The surface at issue in this minibinder design was a patch of strands and adjoining loops on an FHA domain-containing protein from Arvicolinae. Like many protein surfaces, it mixed aliphatic and aromatic side chains with polar and charged ones.

Target sequence: MERTLTVLQVSLYHSTPGQGAFAKVPLQLLHDTSRLLVGRGKDTHIQLQLPQLSRHHLSLEPYLEKGSTLLAFCLKVLSRKSCVWVNGLPLRYLEQVPLSTVNRISFSGIQMVVRREGGNSLEAFVCYFRFSSSPLIYRPQAQETDEWENVVKKETPPVCGEATHGLLGSPHGSSWTQTAVSSQAPEEEQK

Starting binder, 65 residues: QSWSAEEREWRRRMKQMFIRERQQMIREKERQLARVGGSNSEEARDLRMQLRNLYWMLRRLLEDQ

All structures here were predicted, and every change in binding was computed from them rather than measured. The starting binder could not be placed on the target with confidence. Each trial mutated the parent, meaning the best design up to that point, and was compared with it.

## Trial 1: N53M

N53M, in the binder's second helix, gave a better predicted binder and was carried forward. With Asn53 there had been no reliable pose, whereas Met53 settled against the target's Val86, Asn87, Leu89, Val97 and Pro98. A flexible, nonpolar side chain probably suited this largely hydrophobic cluster better than a short polar amide, giving the helix an anchor.

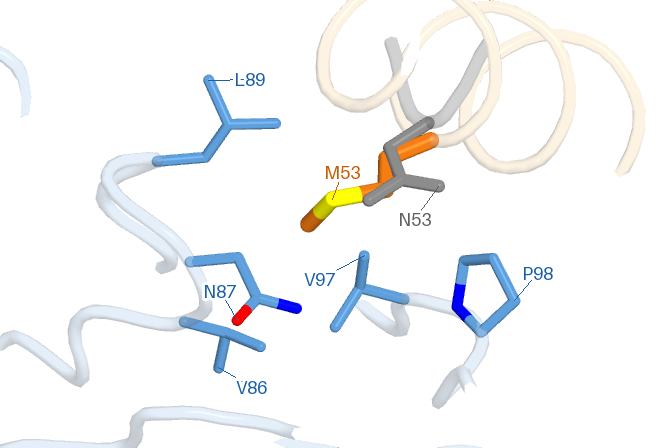
N53M beside target Val86, Asn87, Leu89, Val97 and Pro98, with the old side chain in gray, the new one in orange and target residues in blue. Dashes in these pictures mark polar contacts in a single prediction; the text follows the consensus of the predictions, so the two can differ.

## Trial 2: R22L

With R22L, in the first helix, the modelled interaction became much weaker. Arg22 had formed a salt bridge with target Glu95 and a hydrogen bond to the backbone of target Pro90, despite lying near the target's like-charged Arg92. Leucine could supply neither bond, which may explain why the variant had no dependable placement.

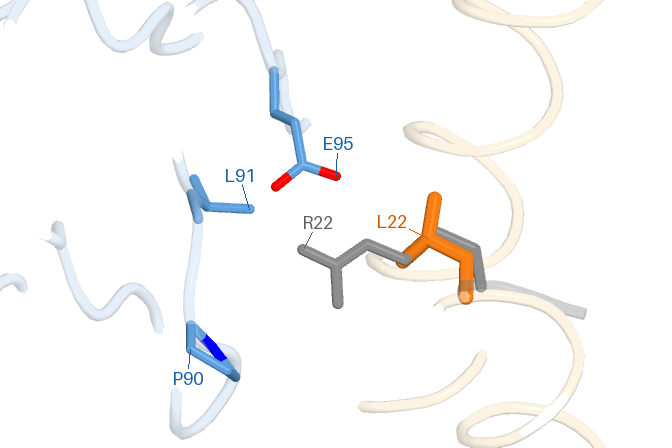
R22L overlaid on the parent's pose, with target Pro90, Leu91 and Glu95.

## Trial 3: D46E

The D46E variant came out ahead in the prediction and became the parent. Asp46, in the second helix, had made no lasting contact, but Glu46 formed a salt bridge with target Arg104 as the pose shifted. The extra methylene plausibly brought the same negative charge within reach of a partner.

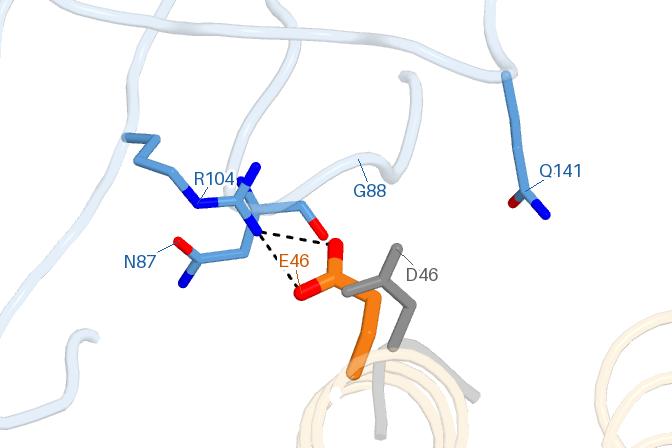
D46E with target Asn87, Gly88, Arg104 and Gln141.

## Trial 4: W56F

W56F was predicted to bind worse and was set aside. On the second helix, Trp56 had rested against target Tyr63, Cys74, Gln96, Val97 and Pro98, also hydrogen-bonding to Tyr63. The smaller Phe56, lacking a side-chain donor, kept only the last three. In the adjusted pose, binder Met57 reached target Glu95 and binder Arg60 hydrogen-bonded to target Gln96, apparently without making up the loss.

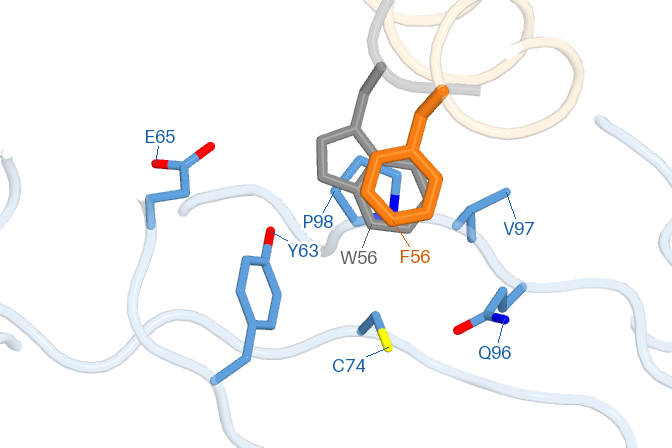
W56F among target Tyr63, Cys74, Gln96, Val97 and Pro98.

## Trial 5: A5P

A5P left predicted binding about the same and was not kept. Neither residue had a persistent contact with the target, although the pose moved. Proline often disrupts helices, but may have been tolerated so near the start of the first one.

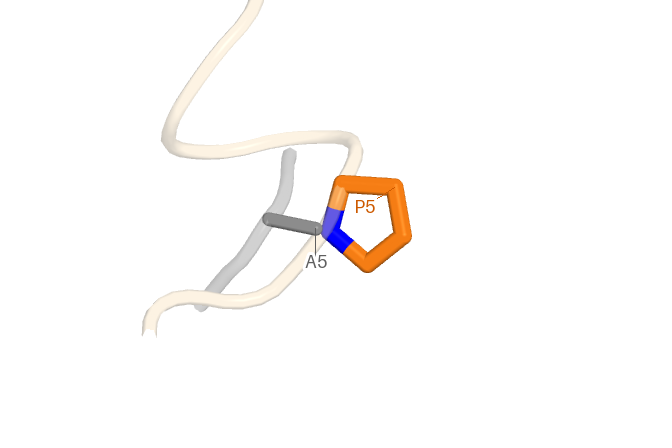
A5P with the parent overlaid on the new pose and no target residue close enough to draw.

## Trial 6: M57I

The modelled interaction grew stronger with M57I, which was retained. Met57, on the second helix, had touched target Leu91 and Val97; Ile57 kept both and added Glu95. Its compact, branched shape may have fitted the strand surface more snugly. The binder also shifted, bringing its Trp10 against target Pro157 and its Arg60 against target Gln96 while its Phe18 left Glu95, so the benefit need not have been local.

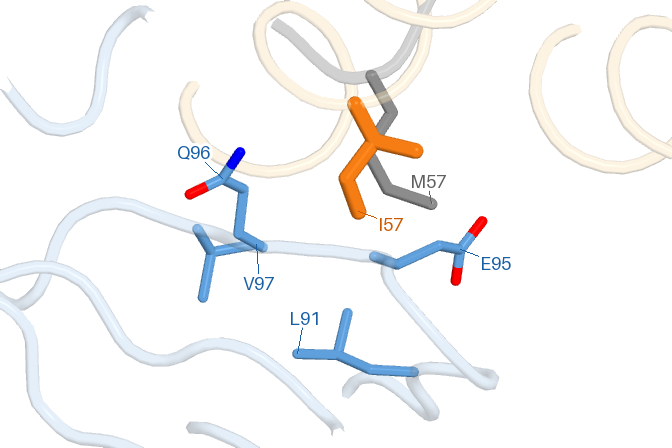
M57I with target Leu91, Glu95, Gln96 and Val97, the parent overlaid on the new pose.

## Trial 7: E21Y

E21Y produced a far poorer predicted binder. Glu21, in the first helix, had formed a salt bridge with target Arg92, and with tyrosine there the binding position became uncertain. The neutral ring could not replace that charge pair, which may also have eased repulsion between Arg92 and the binder's Arg22.

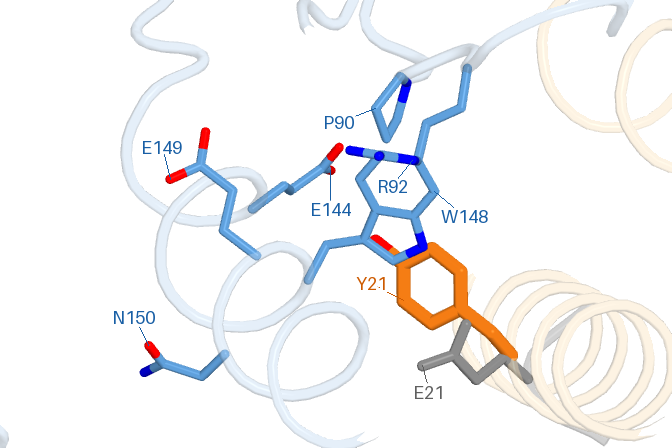
E21Y with nearby target residues, including Pro90, Arg92 and Trp148.

## Trial 8: Q1N+W3L

Q1N+W3L fell far behind the parent in the prediction. Both positions lay in the binder's N-terminal loop, and neither engaged the target consistently before or after. The pose shifted, but the contacts did not explain the loss, and neither mutation could be singled out.

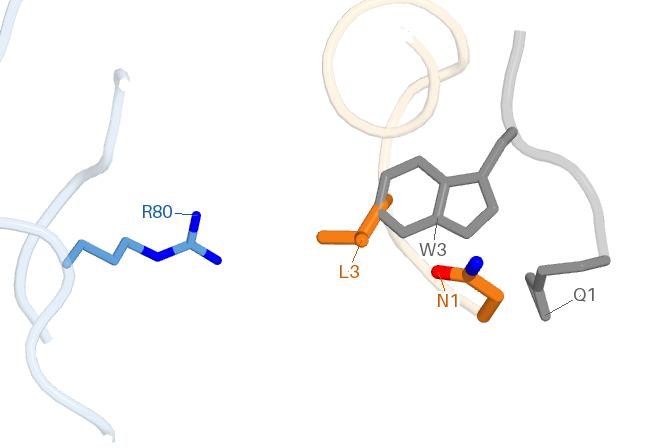
Q1N+W3L with target Arg80, the parent overlaid on the new pose.

## Trial 9: E21Q+R60E

The pair E21Q+R60E was predicted to bind much worse, and no trustworthy pose emerged. Gln21 lacked the charge that had paired with target Arg92, while Glu60 reversed the charge of a second-helix residue that had leaned on target Gln96. The result agreed with a need for an acid at position 21, although either mutation could have been responsible.

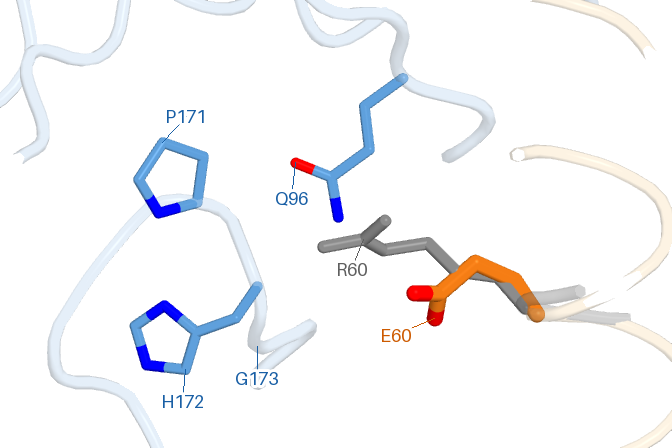
R60E overlaid on the parent's pose, with target Gln96, Pro171, His172 and Gly173.

## Trial 10: M17W+L54M

M17W+L54M greatly weakened the modelled interaction. In the parent, Met17 on the first helix had touched target Val151, and Leu54 on the second had touched target Leu89; the variant could not be positioned reliably. The bulky indole may have crowded the interface, or methionine may have fitted Leu89 less well, but the trial did not separate these possibilities.

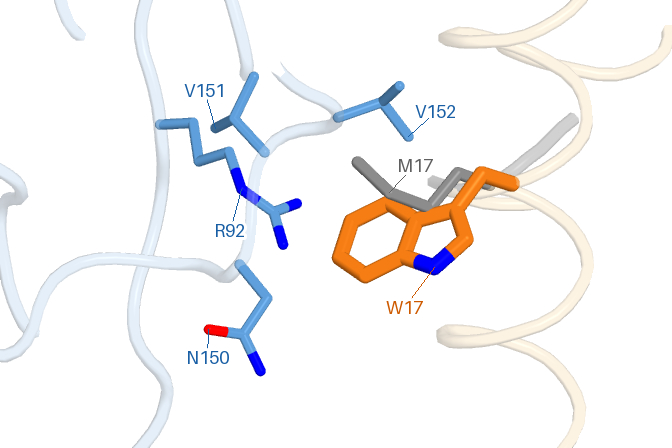
M17W overlaid on the parent's pose, with target Arg92, Asn150, Val151 and Val152.

## Trial 11: F18P+L54E

The F18P+L54E variant was a much poorer predicted binder. Phe18 had lain against target Arg92, and Leu54 against target Leu89. The variant adopted a different pose, in which Pro18 had no stable partner and Glu54 only grazed target Trp176. Proline within the first helix and a charge at a hydrophobic contact were both plausible causes.

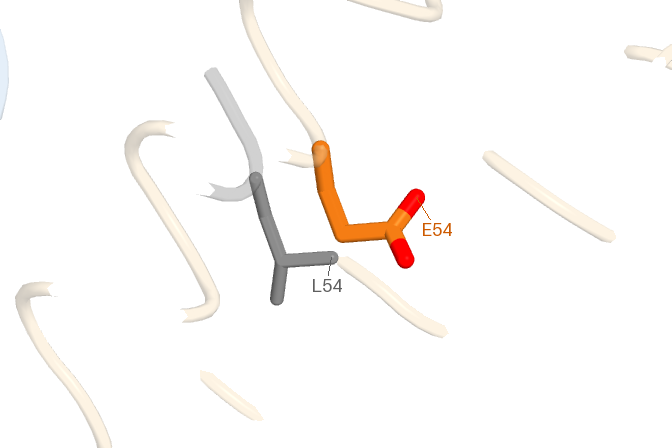
L54E with the parent overlaid on the new pose and no target residue near enough to show.

## Trial 12: R22M

R22M came out far behind in the prediction. The bonds from Arg22 to target Pro90 and Glu95 disappeared, and the binder sat differently, with Met22 just brushing target Pro98 and Ser100. Together with the leucine result, this suggested that the position depended on arginine's charged, hydrogen-bonding tip, for which nonpolar bulk was no substitute.

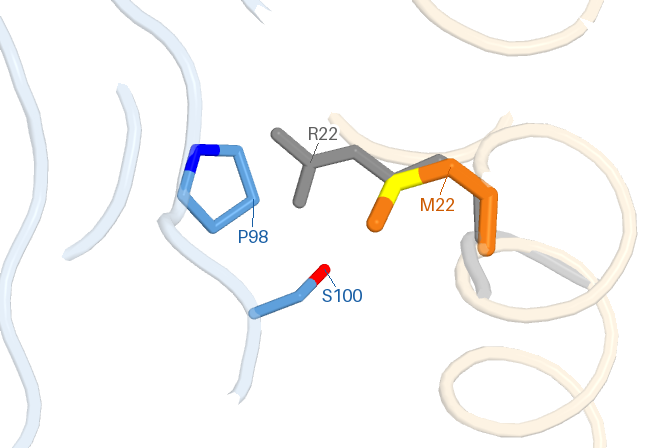
R22M with target Pro98 and Ser100, the parent overlaid on the new pose.

## Trial 13: W56F+L58I

W56F+L58I was predicted to bind better, and both mutations passed into the parent. Phe56 kept the contacts of Trp56 with target Cys74, Gln96, Val97 and Pro98 and added Tyr63, which tryptophan had by then ceased to engage. Position 58, also in the second helix, made no regular contact in either form. As the pose shifted, binder Met14 met target Tyr93, Phe18 regained target Glu95 and Arg60 hydrogen-bonded to target Gln96, while binder Gln50 left target Leu89.

W56F alone had been unfavorable in trial 4, when it cost a hydrogen bond and position 57 was still methionine. The reversal could have reflected the changed parent, an indirect effect of Ile58, or both.

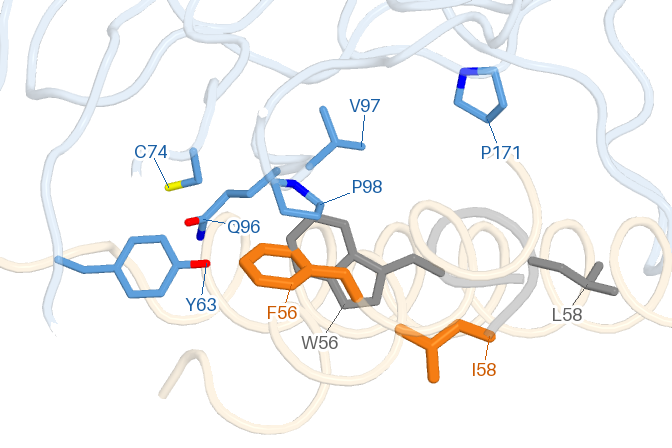
W56F+L58I with target Tyr63, Cys74, Gln96, Val97 and Pro98.

## Trial 14: F18R

F18R finished roughly level with the parent in the prediction and was not adopted. Arg18 preserved the packing of Phe18 against target Arg92 and Glu95, and added salt bridges to target Glu95 and Glu155 and a hydrogen bond to the backbone of target Tyr93. It also placed a positive charge near Arg92. Binder Gln50 regained target Leu89, but Met14 lost target Tyr93, and Phe56 lost target Tyr63 and Cys74. Gains and costs appeared to cancel.

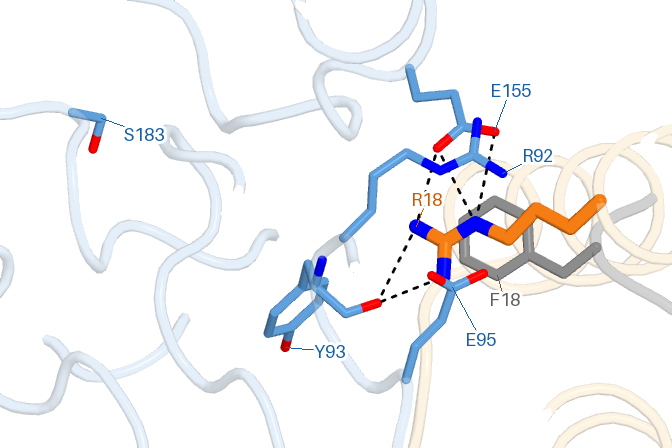
F18R with target Arg92, Tyr93, Glu95 and Glu155.

## Trial 15: M49I

With M49I the modelled interaction was essentially unchanged, and the parent stood. Met49, in the second helix, had packed against target Asn87, which the shorter isoleucine scarcely reached. The shifted binder gained a salt bridge from its Arg59 to target Glu65 and lost the one from its Glu46 to target Arg104, perhaps an even exchange.

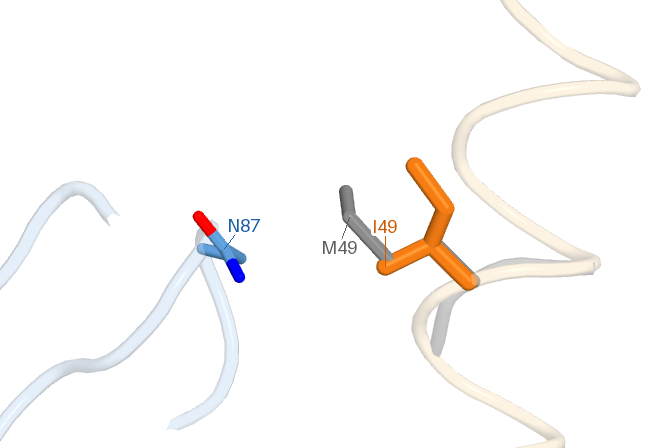
M49I with target Asn87, the parent overlaid on the new pose.

## The final design and the target's preferences

The best design came from trial 13 and carried D46E+N53M+W56F+M57I+L58I. It was a far better predicted binder than the starting sequence, with a confidently modelled interface.

Final sequence: QSWSAEEREWRRRMKQMFIRERQQMIREKERQLARVGGSNSEEARELRMQLRMLYFIIRRLLEDQ

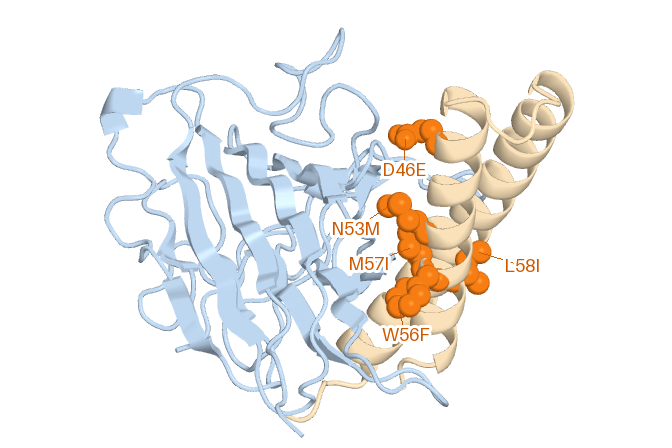
The whole final complex, with the target in pale blue, the binder in pale orange and side chains that differ from the start as orange spheres.

The predictions favored a nonpolar face on the binder's second helix, laid across the target's strands. Met53 covered the cluster around target Val86, Leu89 and Val97, Leu54 adjoined target Leu89, and the branched Ile57 met target Leu91 and Val97. An aromatic ring at position 56 spanned target Tyr63 and Pro98, with the choice of ring depending on the surrounding sequence. At position 46, glutamate was preferred to aspartate for reaching target Arg104, although that bridge appeared replaceable.

On the first helix, the predictions favored complementary charges: Glu21 for target Arg92, and Arg22 for target Glu95 and the Pro90 backbone. Position 18 accepted either phenylalanine or arginine. The clearest things to avoid were nonpolar replacements for Arg22 and loss of the acid at position 21. Proline at 18, tryptophan at 17, glutamate at 60, replacements for Leu54 and the changes at positions 1 and 3 were also disfavored, but were tested only in pairs, so their individual costs remained unknown.